Student: The target is a DUF4188 domain-containing protein from a Chloroflexia bacterium, and the binder is a 67-residue minibinder.

Target: MRKRTPTVQADRYRADFPEGTVVLLIGMRVNSIWRLRTWLPVFVAMPRMLRELARQPELGLLGARTEVAWRRATVIQYWESMDKLMAYSAANDREHLPAWKAYNVSAKRSGPVVGIWHEAYAVHPSTSHIVYRHMPAFGMASAVGEVPKQPVRGHREARSRGIHDVRIMPGNFSASRHHTAPE

Starting design: DKEKAEWVANGLIILVPKAGDDAEKMIEKVMAASDDEMEALLDEFKDELKDKLTDEEVNAFEYKFNA

Computed backbone of the complex, before any changes:
């Protein structure tokens, strides 16, 4: 038997994080979807970058997740600092800069078959609001290692059905947040 | 077939972030294929994507997420 259920936290929790942490949103939109030979090489560059960064944490990536939708993918990345993000982006001997150069050559040749974008924000704890409820380790909290140690999950969920409606207290939290697909 | 190509393309969008080496092999085949070979490759890929993606993943993109 394989257990794949992530540990869900029993209570609402927050996460602190170091000053200077950067949130990077980086993504792609496939504008001409049947032009596979043109957009696929651009698209594969991101997993290559993420594998490189996972193998070398000293480069500064703290965590990442990929969200996909129709014709689109977005990666949310948490970085130690803007300096490290920019150094990685500009390094000739890393995956990002050659991929960026290849994209520009392809775009001139083929037109707007695929769009790319990124937005990087240096964030401050004093001006940030981070809250999780009934979530596993997630987002900033997972990236910086600030997840509470009180798990509520696993094989006990099936056996606790005798605690009828008290197991889930939906309360006042909003269901307005979505995610498109699990990673 | 335009519809088949779109299905395969969106399946690859799901697969590439999660399945590095497998996705790269599929992409290498796309880059090497001639225009004449592409239709058969898309059929092959549709079958491979159904095998490599979960039912939940396939159902999600076949519903075409609202933006």

How does it sit?

Tutor: Binder helix 1 lays A9, L12, I13 and V16 along a hydrophobic target surface that includes W39, L40, F43 and V44. Helix 2 adds I27, V30 and M31, while the binder's E6, E24 and D35 form salt bridges with target arginines. All structures and effects on binding here are computed, not measured. Each variant is compared with the template, the best design so far.

Student: What does A to Q at position 67, the binder's last residue, do?

Tutor: Predicted affinity is essentially unchanged. Neither alanine nor the longer, polar glutamine keeps steady contact with the target, so the starting design remains the template.

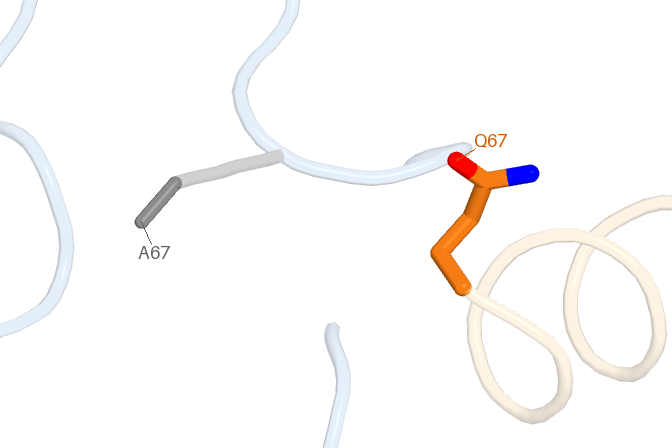
A to Q at position 67, with the old side chain gray, the new one orange and no target residue, otherwise blue, near enough to draw. In every panel, a dashed line is a polar contact in that particular model; the text counts only contacts that most of the models share.

Student: And P to F at position 17, in helix 1?

Tutor: That is predicted to improve binding. Proline meets only the target's T66, whereas phenylalanine also reaches M46, P47 and A73. A hydrophobic side chain probably suits this largely nonpolar patch, and removing proline may also ease the helix. F17 joins the template.

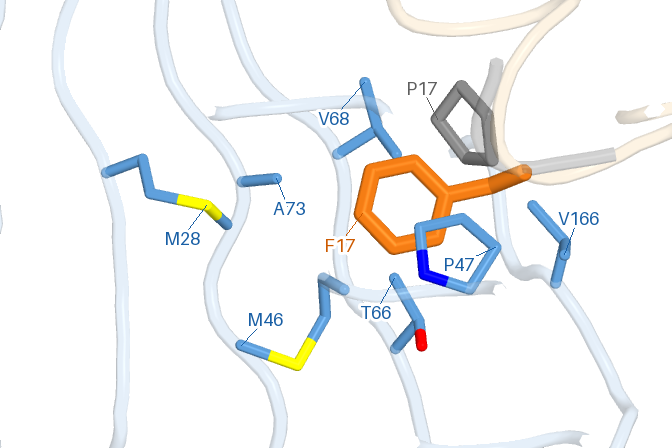
P to F at position 17, with target M46, P47, T66 and A73.

Student: What about E to Y at position 6, earlier in that helix?

Tutor: Predicted affinity falls. Tyrosine still lies against the target's I33 and W70, but glutamate's hydrogen bond to W70 and salt bridge with R71 disappear, and the binder shifts. The negative charge seems useful here, and E6 stays.

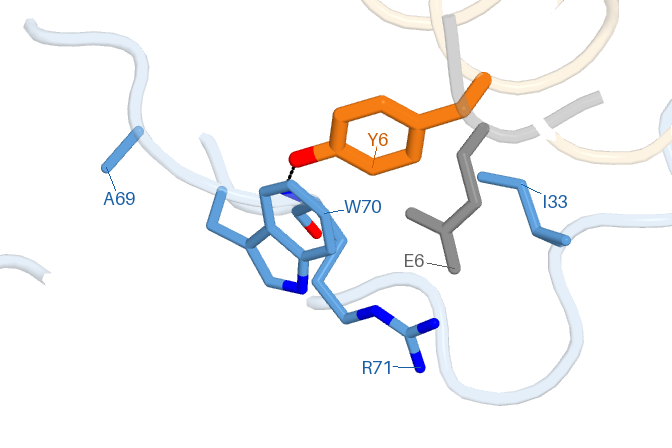
E to Y at position 6, with target I33, W70 and R71.

Student: How does S to Y at position 34, in the loop after helix 2, fare?

Tutor: It is predicted to impair binding severely. Serine only grazes the target's R37, and the tyrosine variant cannot be placed reliably, so contacts offer no explanation. Perhaps this short loop cannot accommodate a large ring. Serine is kept.

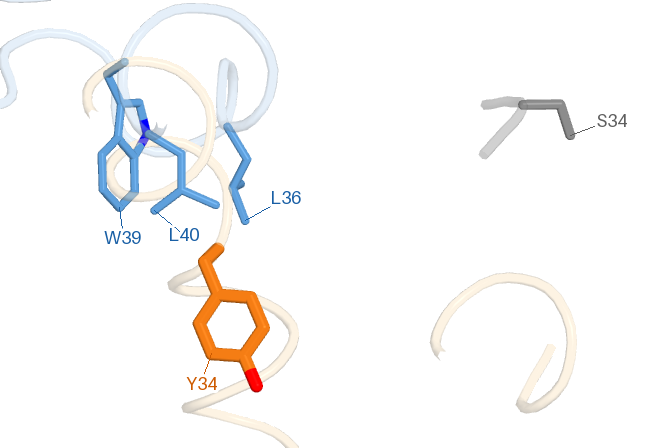
S to Y at position 34, overlaid on the earlier pose, with target L36, W39 and L40.

Student: Back at position 17, what does F to K do?

Tutor: Predicted affinity falls sharply, and no dependable pose emerges. Phenylalanine lies against the target's M46, P47, T66 and A73, where burying a charged lysine would plausibly be costly. The template retains F17.

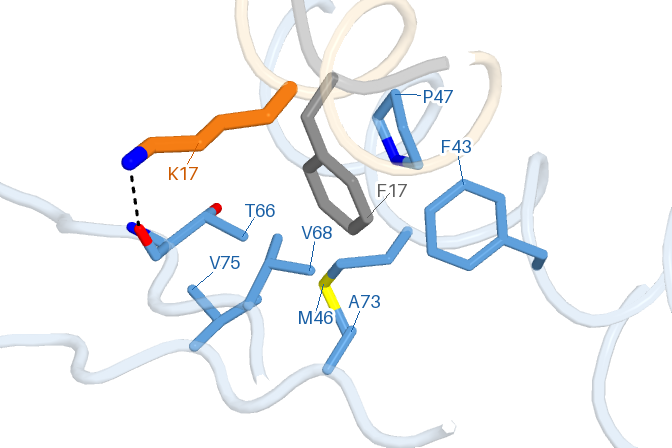
F to K at position 17, with target M46, P47, T66 and A73.

Student: And G to P at position 20, at the start of helix 2?

Tutor: This substitution is predicted to improve binding. Glycine merely brushes the target's R51, while proline rests against P47. The backbone of binder V30 also gains a hydrogen bond to target R37. Proline often fits a helix's first turn, so it may steady the binder while adding nonpolar surface. P20 is carried forward.

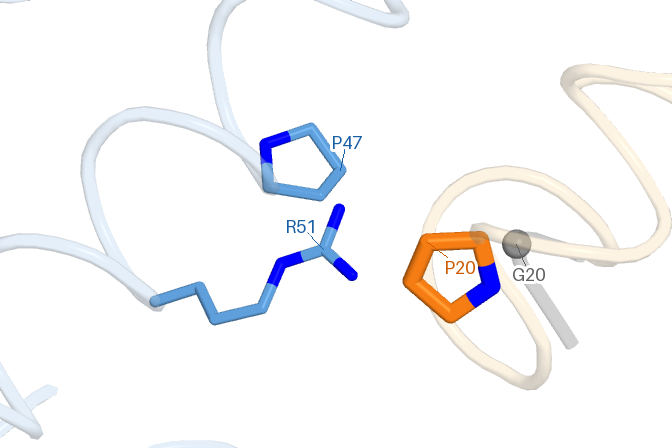
G to P at position 20, with target P47 and R51.

Student: What happens with V to T at position 16, in helix 1?

Tutor: Predicted affinity falls. Both side chains meet the target's F43, V44 and P47, though the pose moves. Threonine has nearly valine's shape but swaps a methyl for a hydroxyl, which likely gives up water without finding a polar partner. V16 stays.

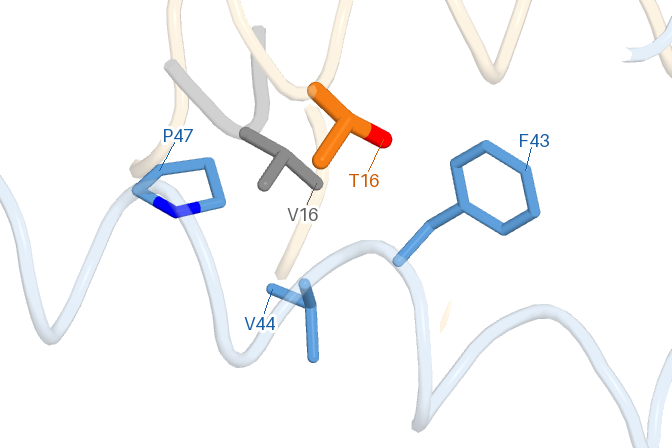
V to T at position 16, with target F43, V44 and P47.

Student: And I to A at position 13, a turn earlier?

Tutor: It is predicted to impair binding. Isoleucine spans the target's W39, F43, V68 and R71, but alanine reaches only W39 and F43, and the binder settles differently. A methyl group appears too small to fill this space, so I13 is retained.

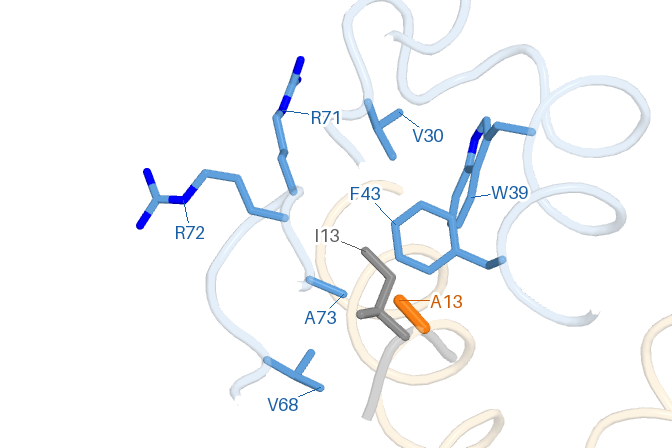
I to A at position 13, with target W39, F43, V68 and R71.

Student: What does A to Q at position 67 do on the current template?

Tutor: Again, predicted binding hardly changes. The chain's end has no lasting target contact with either residue, and alanine remains.

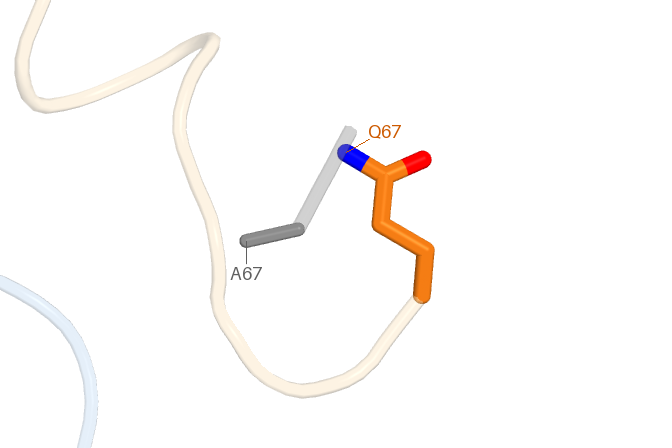
A to Q at position 67, with no target residue close enough to show.

Student: How about F to I at position 61, in helix 4?

Tutor: Predicted affinity rises. Phenylalanine leans on the target's W70, which isoleucine scarcely reaches, but the binder's F65 gains contacts with target V68, A69 and I168. The benefit may be indirect, with a smaller residue letting its neighbour settle onto the target. I61 enters the template.

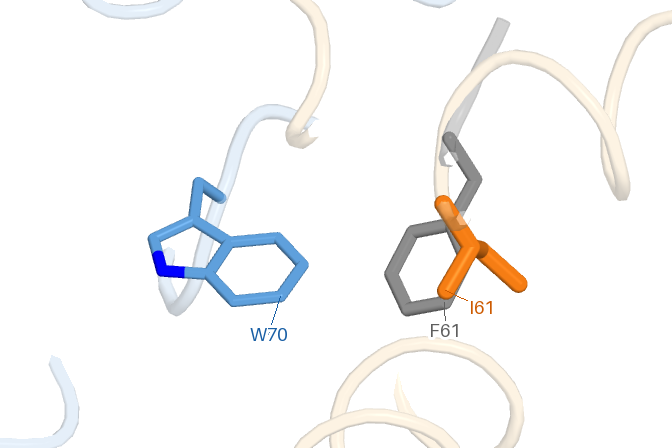
F to I at position 61, with target W70.

Student: What about F to V at position 17?

Tutor: Predicted affinity holds about level, so F17 stays. Valine keeps the target's T66 but gives up F43, M46, P47 and A73, while binder V30 and M38 pick up contacts with target R37. The ring's reach therefore looks dispensable in this template. Taken with proline and lysine, this suggests that the position prefers a hydrophobic residue with an ordinary backbone.

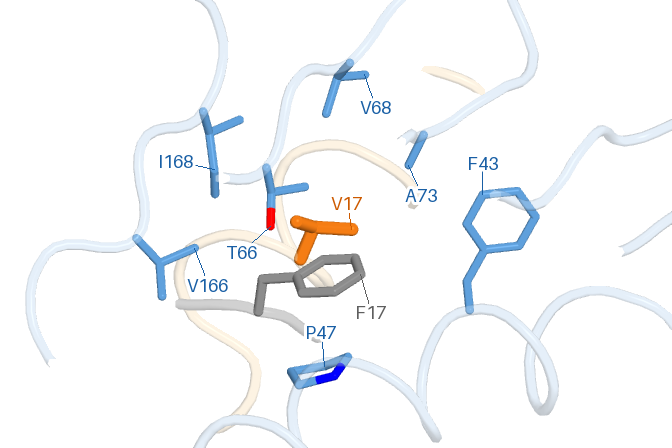
F to V at position 17, with target F43, P47, T66 and A73.

Student: And I to L at position 27, in helix 2?

Tutor: The substitution is predicted to improve binding. Leucine keeps isoleucine's contacts with the target's L40 and V44 and adds P41. Elsewhere, binder L12 gains target L36 and binder F17 gains target M28, though binder V30 and M31 lose L40 and P41 respectively. Leucine's different branching may fit this surface better, and it generally favors helices. L27 is carried forward.

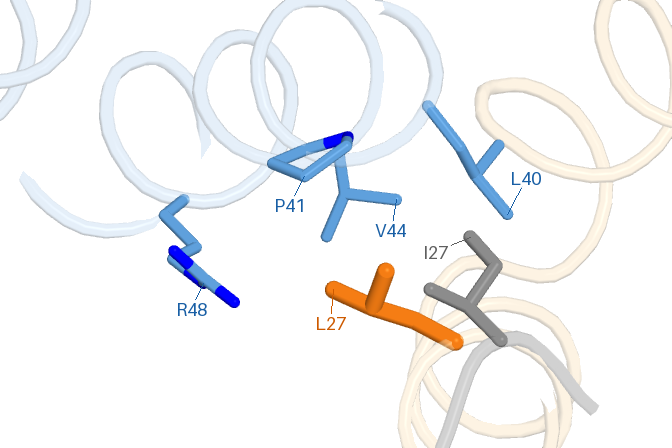
I to L at position 27, with target L40, P41 and V44.

Student: What does I to V at position 61 do?

Tutor: It leaves predicted binding much as it was. Both residues only skim the target's W70, consistent with the idea that being smaller than phenylalanine is what counts here. The template keeps I61.

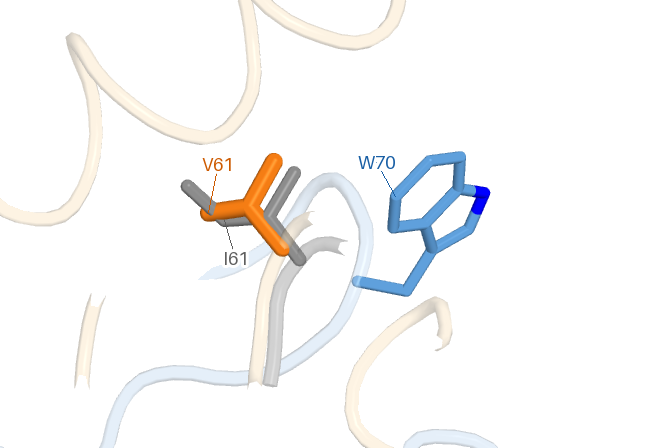
I to V at position 61, with target W70.

Student: How does E to Q at position 24, in helix 2, fare?

Tutor: There is no clear change in predicted affinity. Glutamate lies against the target's V44 and forms a salt bridge with R48, while neutral glutamine hardly touches either. That bridge may contribute little, as is common where water competes for the charges. E24 stays.

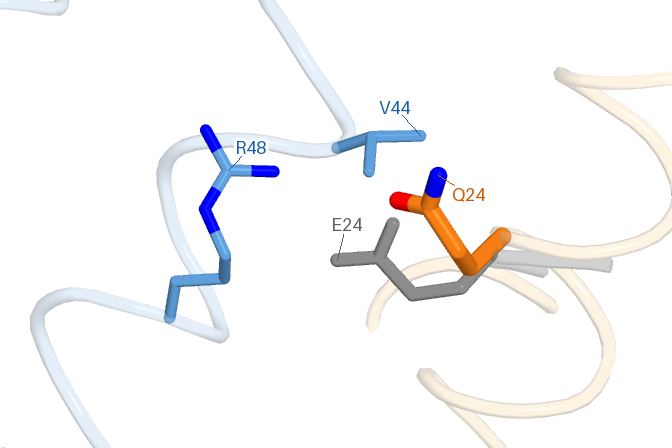
E to Q at position 24, with target V44 and R48.

Student: And next door, A to V at position 23?

Tutor: Predicted binding is about the same. Alanine brushes the target's V44, and valine brushes L40 as well, without settling against either. Some helix 1 contacts also lapse, including binder I13 with target W39. A23 is kept.

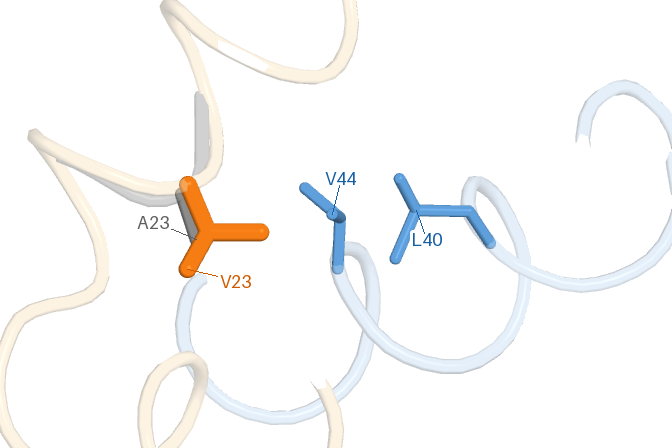
A to V at position 23, with target L40 and V44.

Student: What about M to Y at position 38, in helix 3?

Tutor: Predicted affinity barely moves. Methionine rests on the target's R37, whereas tyrosine lies against W34 and L36 and hydrogen-bonds to the W34 backbone. Binder S34 meanwhile loses its backbone hydrogen bond to R37. Gains and losses may cancel, and M38 remains.

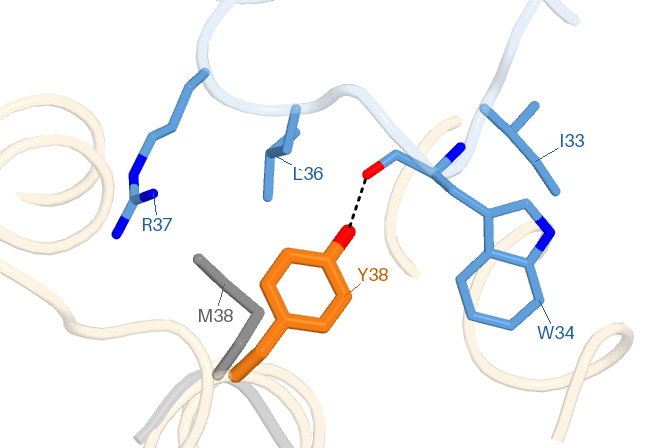
M to Y at position 38, with target W34, L36 and R37.

Student: And A to M at position 5, in helix 1?

Tutor: The variant is predicted to bind about as well as the template. Alanine meets the target's W34, and methionine extends to I33 and L36 too. The contacts do not explain why that brings no gain. A5 stays.

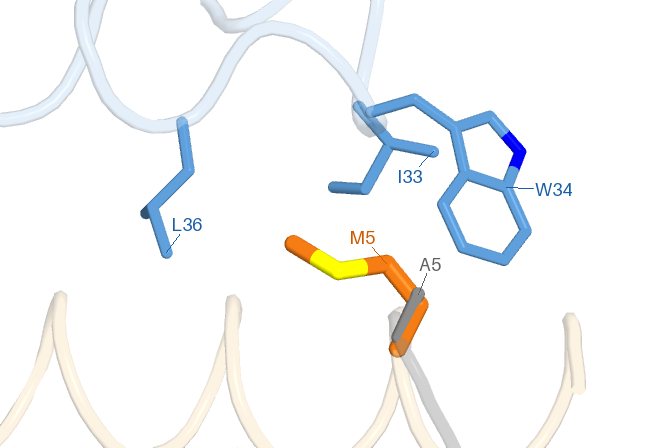
A to M at position 5, with target I33, W34 and L36.

Student: What does F to I at position 65, in the binder's tail, do?

Tutor: Predicted affinity is roughly unchanged. Phenylalanine contacts the target's V68, A69, W70 and I168, with a hydrogen bond between its backbone and that of G171. Isoleucine retains only W70, so those other contacts seem to add little. The template keeps F65.

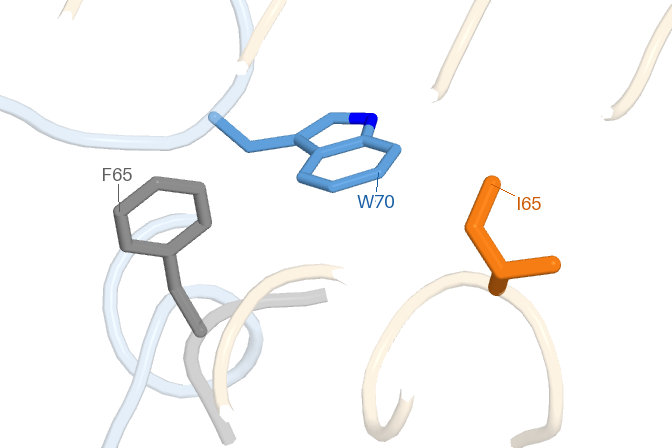
F to I at position 65, with target W70.

Student: Which design comes out best overall?

Tutor: The one combining P to F at position 17, G to P at position 20, I to L at position 27 and F to I at position 61. It is predicted to bind far better than the start, with a confidently modelled interface.

Best design: DKEKAEWVANGLIILVFKAPDDAEKMLEKVMAASDDEMEALLDEFKDELKDKLTDEEVNAIEYKFNA

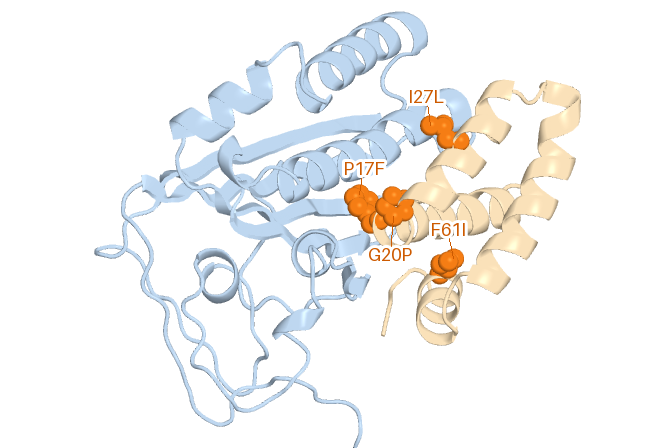
The whole final complex, with the target pale blue, the binder pale orange and side chains that differ from the start as orange spheres.

Student: So what does this target want from a binder?

Tutor: The predictions favor a hydrophobic face against the target's stretch from W39 to P47 and the neighbouring T66, V68 and A73. On the binder, that means a bulky aliphatic residue at 13, nonpolar valine at 16, phenylalanine or valine at 17 and leucine at 27. Around that core, they favor proline at 20, glutamate at 6 to pair with target R71, and isoleucine or valine at 61.

They argue against a hydroxyl at 16, lysine or proline at 17, trimming 13 to alanine, and tyrosine at 6 or 34. Larger side chains at 5, 23, 38 and 67 bring no predicted benefit, so the fit of the central hydrophobic face deserves attention first.